Engineer: The target is ubiquitin-related modifier 1, from Dikarya: MTAESADAGEKINLVVEFSGGLEMLFSDQRRHKISIPAVNKEGKPATIASLIGYLCENTMKDSRKELFILDGHLRPGILALINDADWELEGEEAYEVQSGDNILFVSTLHGG

The starting nanobody, numbered sequentially along its chain, is: EVQLVESGGGVVQPGGSLRLSCAASGFTSRLILMYWYRQAAGIERELIASIASNGGIKYADSVKGRFTISRDNSENTMYLQMNSLRAEDTGLYYCVKIDRDPELGGSVVEVWGQGTLVTVSS

Predicted structure:
């Protein structure tokens, strides 16, 4: 039986941006340069779903996770763009992120 | 600075149609996303329709099949064609444009219009 290393050490370098007030969950910082593991907790390539989880656990500084994620998915009313293209055309949560990707989340839910 | 001016609002009877326009003025910017939302009295703002630079379009369930979002070839003007209007469509309609500002290193900029009033009444 061949043991495979679960710690690949590879990182994916991303730029993540927030707009529409969503940045308030993330230290009022609109643009974040982050590195995430290239392999998720299940040993599969990292995806937008992996990124969302990472953001909630490591980058979010506000306890109200429900303003970003709901029932395990991006909250309805938040638009996601992958390299300025609507994520719906790219595979949504299943899109496999790559180094150099720019991910933009825009909240259209105005909390006033 | 970029400014957005909505127009095309007015008073119509139920079943009628309106076409809203959202014109951008100012610097030419790199369009990422444009969308409409509406604000009715006492109700939270509701996303109505969005159109992304890659042509991706989304609609709220409440308007699917009745509303159509589009933009012109220059991407300076966005439209919302509203058909089969109902009383519950009454509200202020705002357009929003998400651009990248080359003078800020390509940072995302959100620009809002002032709103155009739509009233659907018998």
């Amino acid at each position: 039986m061949t043991a495979e290393s679960a710690d690949a050490g590879e990182k994916i370098n991303l730029v993540v941006e927030f707009s529409g007030g969503l940045e308030m969950l993330f230290s009022d910082q609109r643009r974040h340069k982050i590195s995430i593991p290239a392999v998720n907790k299940e040993g599969k390539p990292a995806t937008i779903a992996s990124l969302i989880g990472y953001l909630c656990e490591n980058t979010m500084k506000d306890s109200r996770k429900e303003l970003f994620i709901l029932d395990g998915h991006l909250r309805p009313g938040i638009l996601a763009l992958i390299n300025d293209a609507d994520w719906e055309l790219e595979g949504e949560e299943a899109y496999e992120v790559q180094s150099g990707d720019n991910i933009l989340f825009v909240s259209t839910l105005h909390g006033g | 600075e970029v400014q957005l001016v909505e127009s095309g609002g007015g008073v119509v009877q139920p079943g009628g149609s309106l076409r809203l326009s959202c014109a951008a003025s100012g610097f030419t910017s790199r369009l990422i996303l444009m969308y409409w939302y509406r604000q009715a009295a006492g109700i939270e703002r509701e996303l109505i329709a969005s159109i992304a630079s890659n042509g991706g379009i989304k609609y709220a369930d409440s308007v699917k099949g009745r509303f159509t979002i589009s933009r012109d070839n220059s991407e300076n003007t966005m439209y919302l064609q509203m058909n089969s209007l109902r009383a519950e469509d009454t509200g202020l309609y705002y357009c929003v444009k998400i651009d990248r500002d080359p003078e800020l290193g390509g940072s995302v900029v959100e620009v809002w219009g002032q709103g155009t009033l739509v009233t659907v009444s018998s």

Analyst: All the structures and binding effects here are computed predictions rather than measurements.

Engineer: What happens with binder arginine 30 to lysine in CDR1, plus arginine 100 to tyrosine and serine 107 to asparagine in CDR3?

Analyst: By the model, this variant is far less likely to bind than the starting design, which remains the reference. Binder Arg100 originally forms salt bridges with target Glu17 and Asp84 and hydrogen-bonds to Asn102, while the other two residues only graze the target. Losing that positive charge is a plausible cause, but the variant has no reliable pose to inspect.

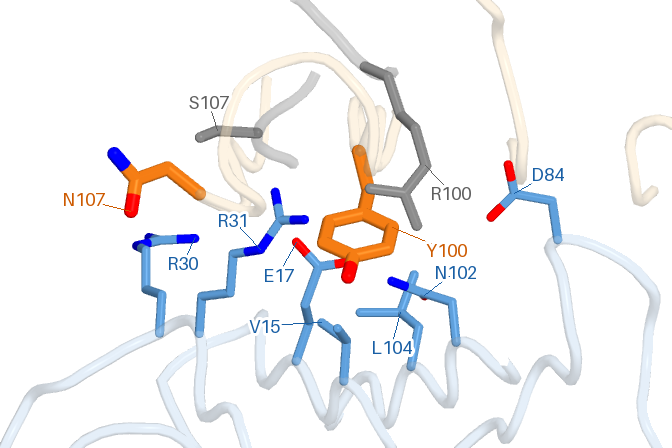
Arginine 100 to tyrosine and serine 107 to asparagine are overlaid on the reference pose, with old side chains gray, new ones orange and target residues, including Glu17 and Asp84, blue. Throughout, dashed lines are the polar contacts of just the one model drawn; only those that persist from model to model count as bonds in the text.

Engineer: What about isoleucine 32 to asparagine, glycine 56 to glutamine and glycine 106 to alanine, one in each CDR?

Analyst: Binding is predicted to be much less likely. Of the original three, only Ile32 rests firmly on the target, at Asp84. A polar replacement may spoil that fit, though no dependable complex emerges to separate the effects.

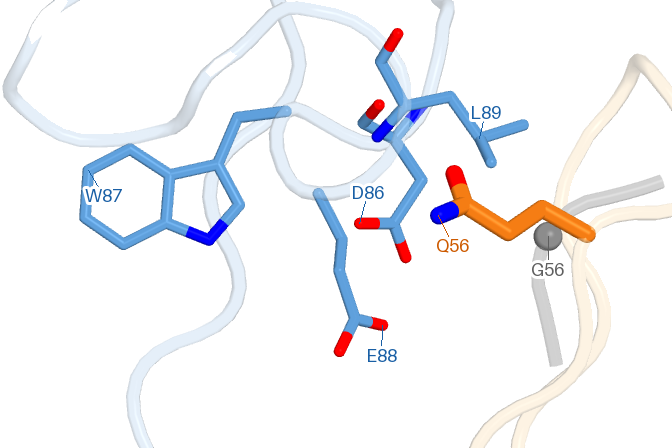
Glycine 56 to glutamine is overlaid on the reference pose near target Asp86 and Leu89.

Engineer: And glycine 56 to serine alone, in CDR2?

Analyst: The model finds it about as likely to bind, so the reference stays. Serine settles against target Asp86, which glycine only brushes, while binder Tyr35 loses contact with target Thr108.

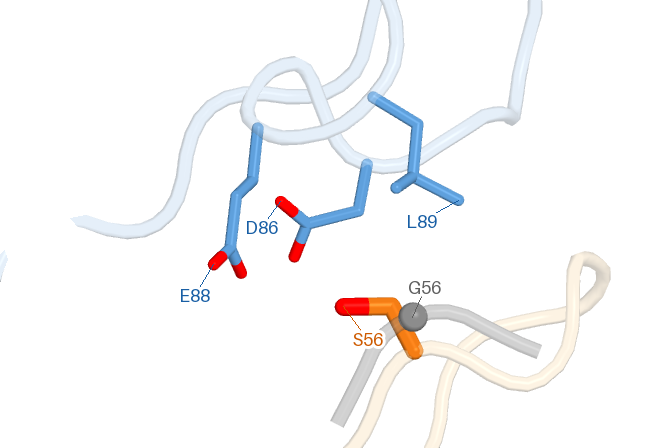
Glycine 56 to serine appears with target Asp86, Glu88 and Leu89.

Engineer: How about isoleucine 32 to histidine, serine 53 to arginine and valine 108 to tyrosine, across the three CDRs?

Analyst: That variant is far less likely to bind, by the model. In the reference, Ile32 and Ser53 engage target Asp84, the serine through a hydrogen bond to its backbone, and Val108 lies against target Glu17 and Leu104. Three larger side chains might crowd this surface, but their placement is uncertain.

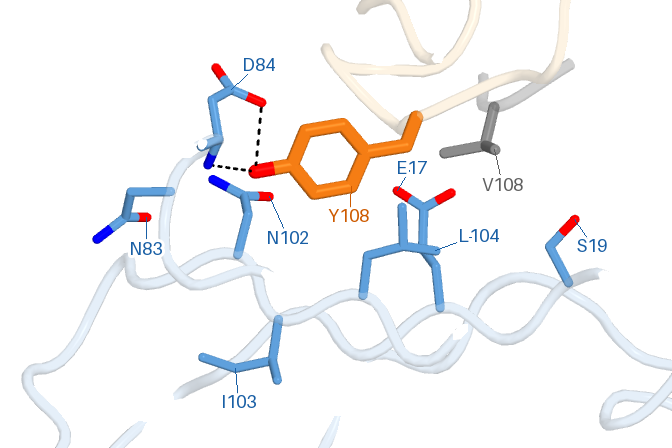
Valine 108 to tyrosine is shown with target Glu17, Asp84 and Leu104.

Engineer: What does binder serine 107 to arginine do?

Analyst: It makes binding more likely in the model, and this becomes the reference. Serine skims target Glu17 and Arg31, whereas arginine puts a like charge near Arg31, which hardly explains a gain. The benefit may lie elsewhere: binder Tyr35 trades target Thr108 for Val106 and a hydrogen bond to the backbone of target Ser107, and framework Leu47 meets target Leu79.

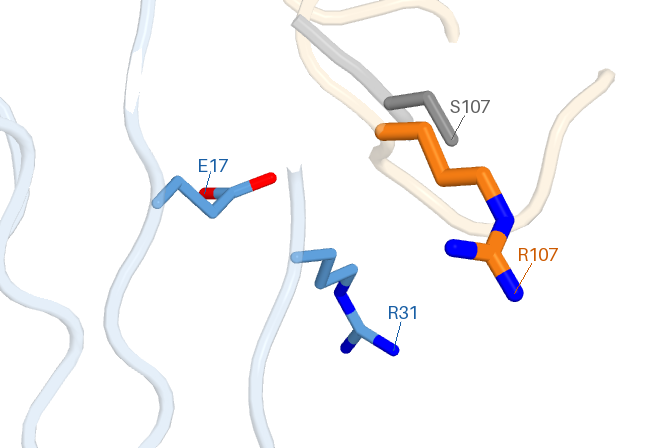
Serine 107 to arginine appears beside target Glu17 and Arg31.

Engineer: Suppose the binder takes arginine 30 to asparagine, arginine 107 to glutamate and valine 108 to alanine?

Analyst: The model rates it less likely to bind, so the reference holds. Binder position 30 loses a salt bridge with target Asp84, Glu107 leans on target Arg31, and Ala108 makes a backbone hydrogen bond to target Glu17 while still touching Leu104. Other contacts shift both ways, leaving no clear culprit.

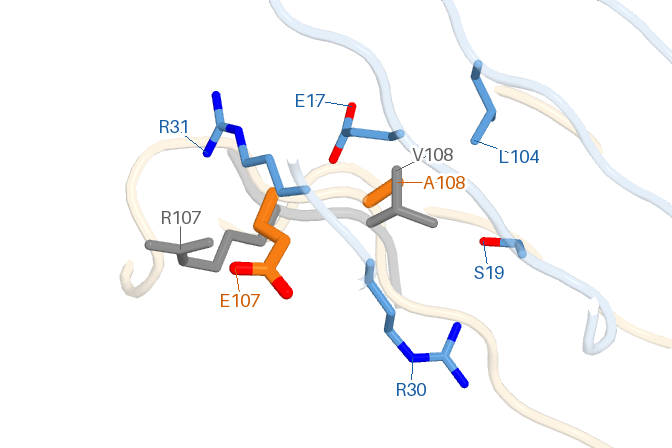
Valine 108 to alanine and arginine 107 to glutamate are drawn with target Glu17, Arg31 and Leu104.

Engineer: What of serine 29 to tyrosine in CDR1, alanine 52 to threonine and glycine 56 to serine in CDR2, and valine 108 to alanine?

Analyst: This variant is more likely to bind, by the model, and all four replacements enter the reference. Ala108 exchanges valine's packing for a backbone hydrogen bond to target Glu17. Thr52 and Ser56 now lightly touch target Asp86, and position 29 still has no lasting contact. Ala108 makes the same bond in the previous variant, so that bond alone doesn't explain the gain.

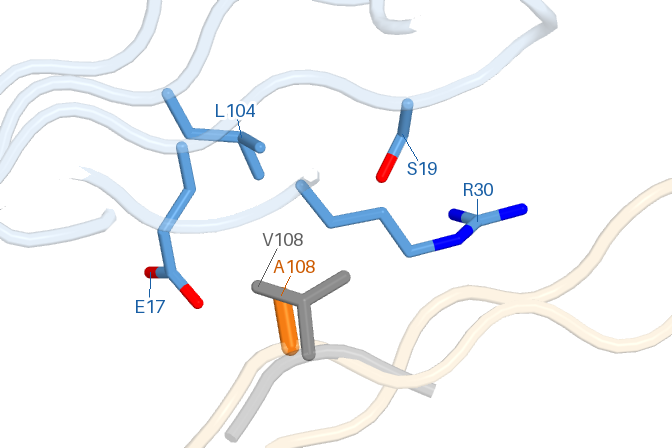
Valine 108 to alanine is shown near target Glu17 and Leu104.

Engineer: How do leucine 33 to aspartate and tyrosine 35 to serine in CDR1 fare with serine 50 to proline in CDR2?

Analyst: Predicted binding becomes far less likely. In the reference these residues cover or skirt target Leu79 and Val106. A charge on that hydrophobic patch could be costly, and proline could distort the backbone, but there is no trustworthy pose to check.

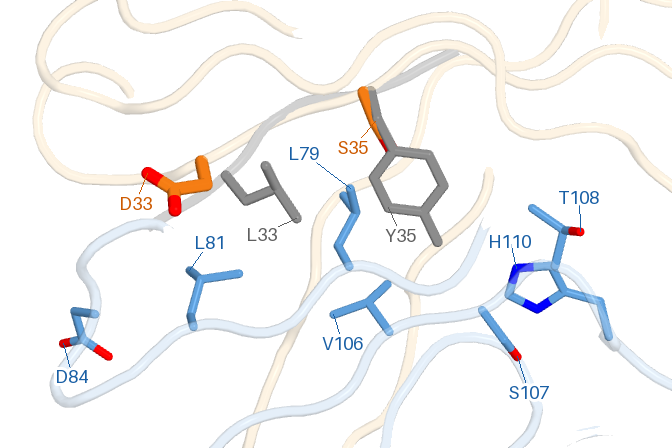
Leucine 33 to aspartate and tyrosine 35 to serine are overlaid on the reference pose near target Leu79 and Val106.

Engineer: And isoleucine 32 to histidine, serine 50 to arginine and, in CDR3, glutamate 110 to histidine?

Analyst: It is much less likely to bind, according to the model, which cannot place it reliably. Binder Glu110 normally forms a salt bridge with target Arg30 and hydrogen-bonds to the backbone of target Gly20. Histidine would forfeit the bridge, though either companion replacement could also matter.

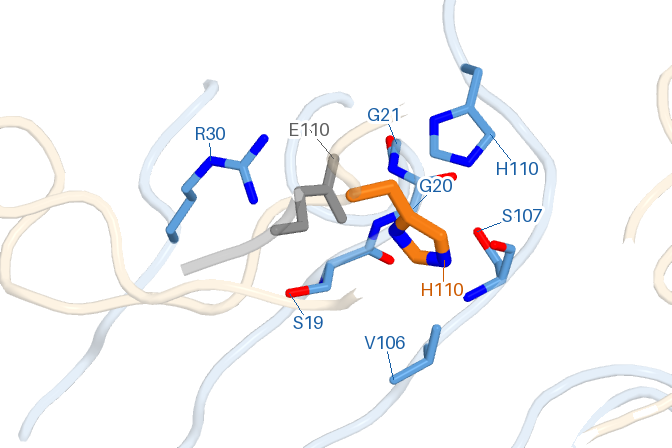
Glutamate 110 to histidine is overlaid on the reference pose near target Gly20 and Arg30.

Engineer: What follows from leucine 33 to methionine, arginine 100 to isoleucine and alanine 108 to tyrosine?

Analyst: The variant is predicted to be far less likely to bind, and its pose is unresolved. Isoleucine cannot reproduce Arg100's salt bridges. Methionine might also fit target Leu79 and Val106 differently, and tyrosine adds bulk near target Glu17.

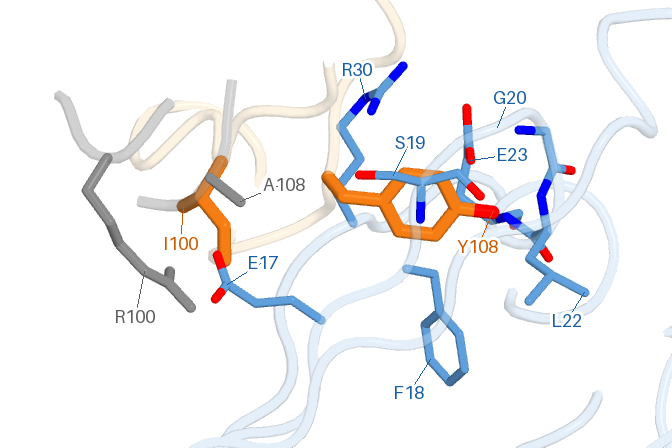
Arginine 100 to isoleucine and alanine 108 to tyrosine are overlaid on the reference pose with target Glu17 and Ser19.

Engineer: What about binder arginine 30 to asparagine, tyrosine 35 to valine and serine 53 to lysine?

Analyst: By the model it is more likely to bind, and all three carry forward into the reference. Position 30 gives up its bridge to target Asp84, position 35 leaves target Val106, and position 53 has no stable contact before or after. Binder Ile32 regains target Leu104, but binder Leu33 loses its packing. These contacts don't account for the improvement.

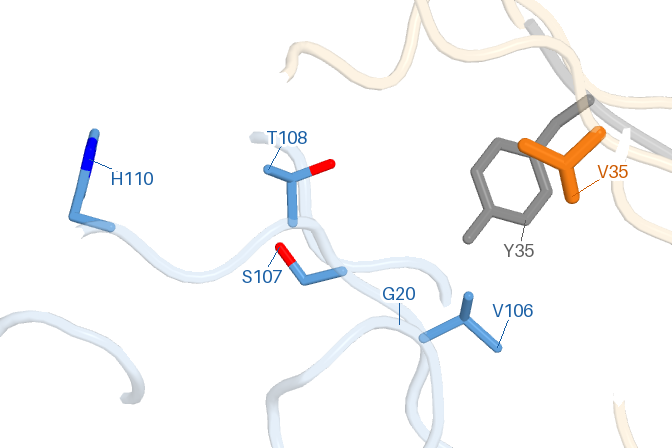
Tyrosine 35 to valine appears with target Val106 and Thr108.

Engineer: Then asparagine 30 to serine, valine 35 to tyrosine, asparagine 54 to aspartate in CDR2, and arginine 107 to glutamate?

Analyst: Binding is far less likely in the prediction. Tyr35 recovers target Val106, Glu107 still touches target Arg31, Asp54 grazes target Ala85 and Leu89, and Ser30 stays unengaged. No lost contact explains it, though added negative charge may suit this acid-rich site poorly.

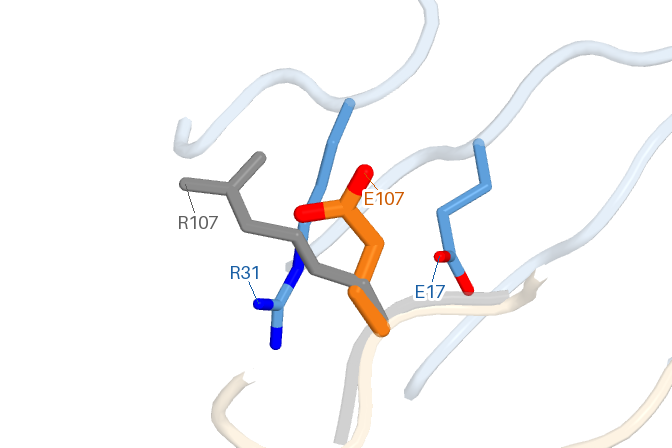
Arginine 107 to glutamate is drawn beside target Glu17 and Arg31.

Engineer: What does arginine 100 to glutamate do by itself?

Analyst: It leaves the nanobody far less likely to bind, by the model, with no convincing pose. Arginine bridges target Glu17 and Asp84, and glutamate would presumably repel both.

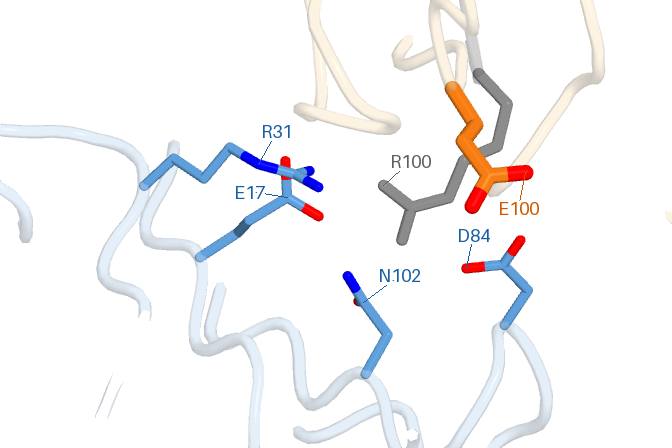
Arginine 100 to glutamate is overlaid on the reference pose near target Glu17, Asp84 and Asn102.

Engineer: How about arginine 107 to aspartate, alanine 108 to asparagine and glutamate 110 to phenylalanine?

Analyst: The model makes this variant much less likely to bind. Asp107 gains a salt bridge with target Arg31 but approaches the like-charged Glu17, and Asn108 hydrogen-bonds to target Glu17, Ser19 and Arg30. Phe110 rests on target Ser19 and Gly20, giving up glutamate's salt bridge and hydrogen bond. Those costs may outweigh the new bonds.

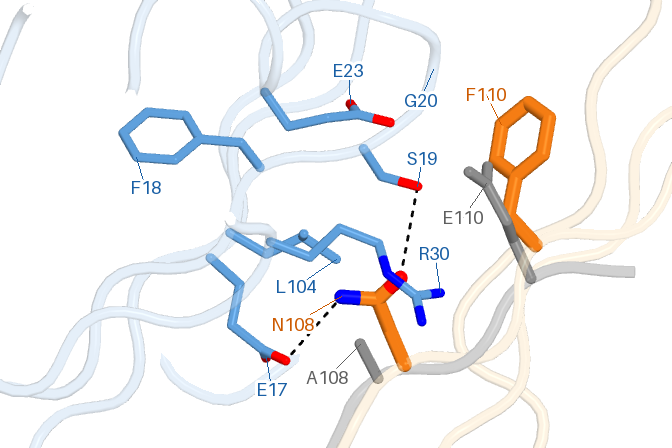
Glutamate 110 to phenylalanine and alanine 108 to asparagine appear with target Glu17, Ser19 and Arg30.

Engineer: And arginine 100 to tyrosine alone?

Analyst: Far less likely to bind is the prediction, and no reliable complex emerges. Since a neutral residue also fares badly, the loss of arginine's bonds to target Glu17, Asp84 and Asn102 probably matters even without repulsion.

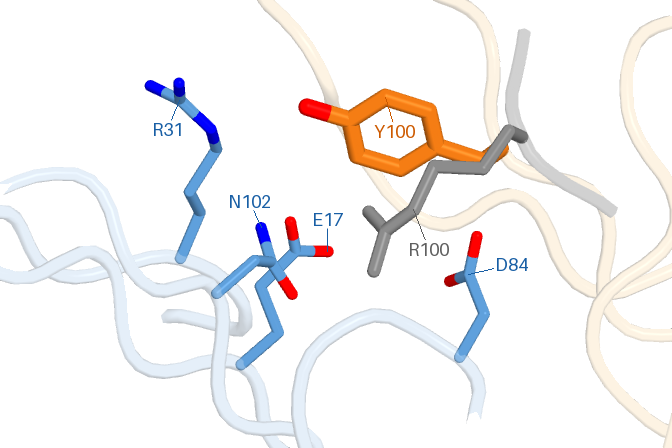
Arginine 100 to tyrosine is shown with target Glu17, Asp84 and Asn102.

Engineer: What happens with isoleucine 32 to tryptophan?

Analyst: Modelled binding becomes much less likely. Isoleucine nestles against target Asp84 and Leu104, while tryptophan holds no steady contact, although binder Leu33 picks up target Leu81. The large ring seems a poor fit here.

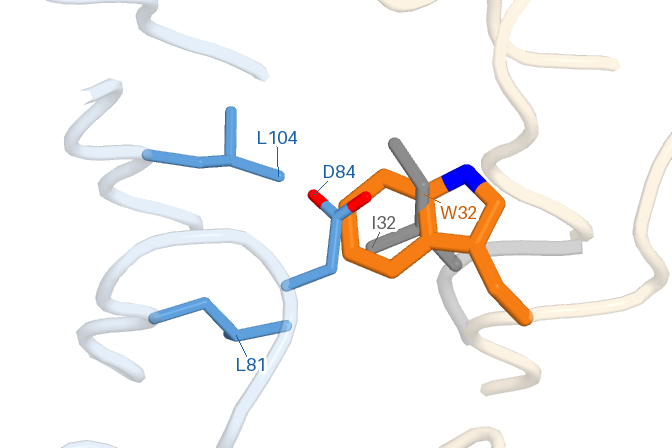
Isoleucine 32 to tryptophan appears near target Leu81, Asp84 and Leu104.

Engineer: What of arginine 100 to aspartate, alanine 108 to tyrosine and glutamate 110 to aspartate?

Analyst: This variant is far less likely to bind, by the model. Tyr108 keeps the backbone bond to target Glu17, packs against Glu17 and Leu104, and hydrogen-bonds to Asp84. Asp110 preserves the bridge to target Arg30. But Asp100 loses all of arginine's contacts, and the additions apparently cannot compensate.

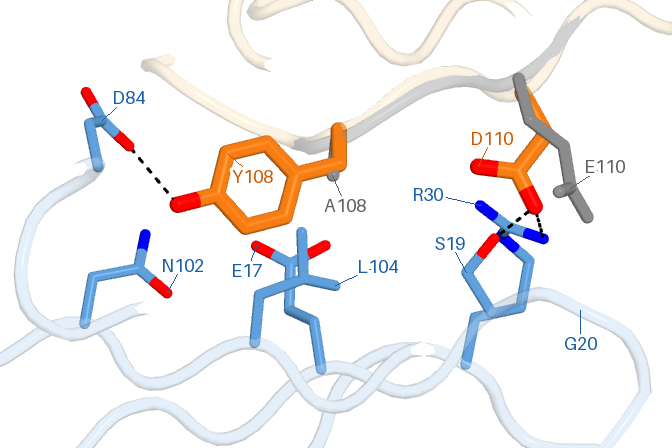
Alanine 108 to tyrosine and glutamate 110 to aspartate are drawn with target Glu17, Arg30 and Asp84.

Engineer: And serine 56 to glutamate?

Analyst: Predicted binding is about equally likely, so serine stays. Glutamate turns glancing contacts with target Asp86 and Leu89 into packing and hydrogen-bonds to Asp86's backbone. Bringing two acids together may offset that gain.

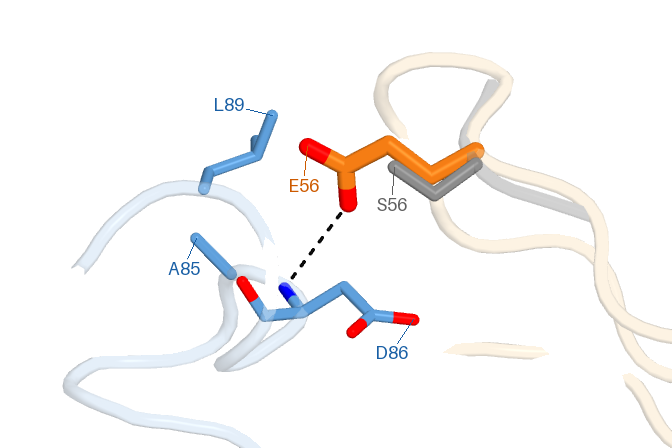
Serine 56 to glutamate is shown with target Ala85, Asp86 and Leu89.

Engineer: Which design comes out best overall?

Analyst: The current reference, predicted to be far more likely to bind than the start, with a confidently modelled interface. It carries Tyr29, Asn30, Val35, Thr52, Lys53, Ser56, Arg107 and Ala108: EVQLVESGGGVVQPGGSLRLSCAASGFTYNLILMVWYRQAAGIERELIASITKNGSIKYADSVKGRFTISRDNSENTMYLQMNSLRAEDTGLYYCVKIDRDPELGGRAVEVWGQGTLVTVSS

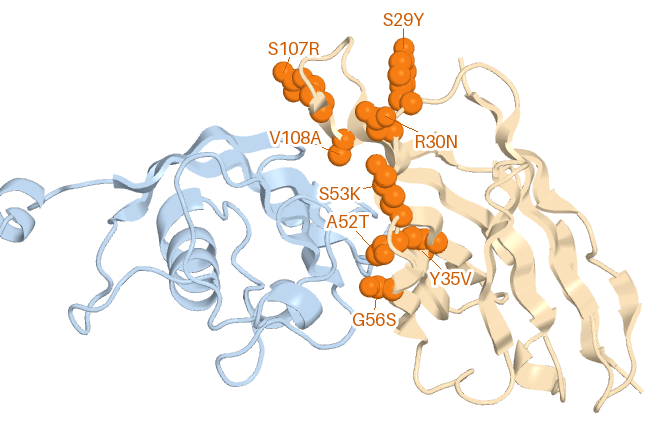
The whole final complex shows the target in pale blue, the binder in pale orange and side chains that differ from the start as orange spheres.

Engineer: What does this target want from a binder?

Analyst: The predictions most clearly favor a long, positive arginine at binder position 100, spanning target Glu17 and Asp84, and a compact, hydrophobic isoleucine at 32, against target Asp84 and Leu104. They also prefer arginine to serine at 107, despite the nearby target Arg31.

More tentatively, they favor glutamate at 110, facing target Arg30, and a small residue at 108, bonded through the backbone to target Glu17, although neither position is changed alone. Binder Lys58 bridges target Asp86 and Glu88, and binder Leu47 and Ile98 cover target Leu79 and Val106, but no variant tests them. Position 56 tolerates glycine, serine or glutamate.

The predictions argue against replacing Arg100, putting a bulky ring at 32 and, less certainly, placing an acid at 107. Extra contacts alone do not make predicted binding more likely.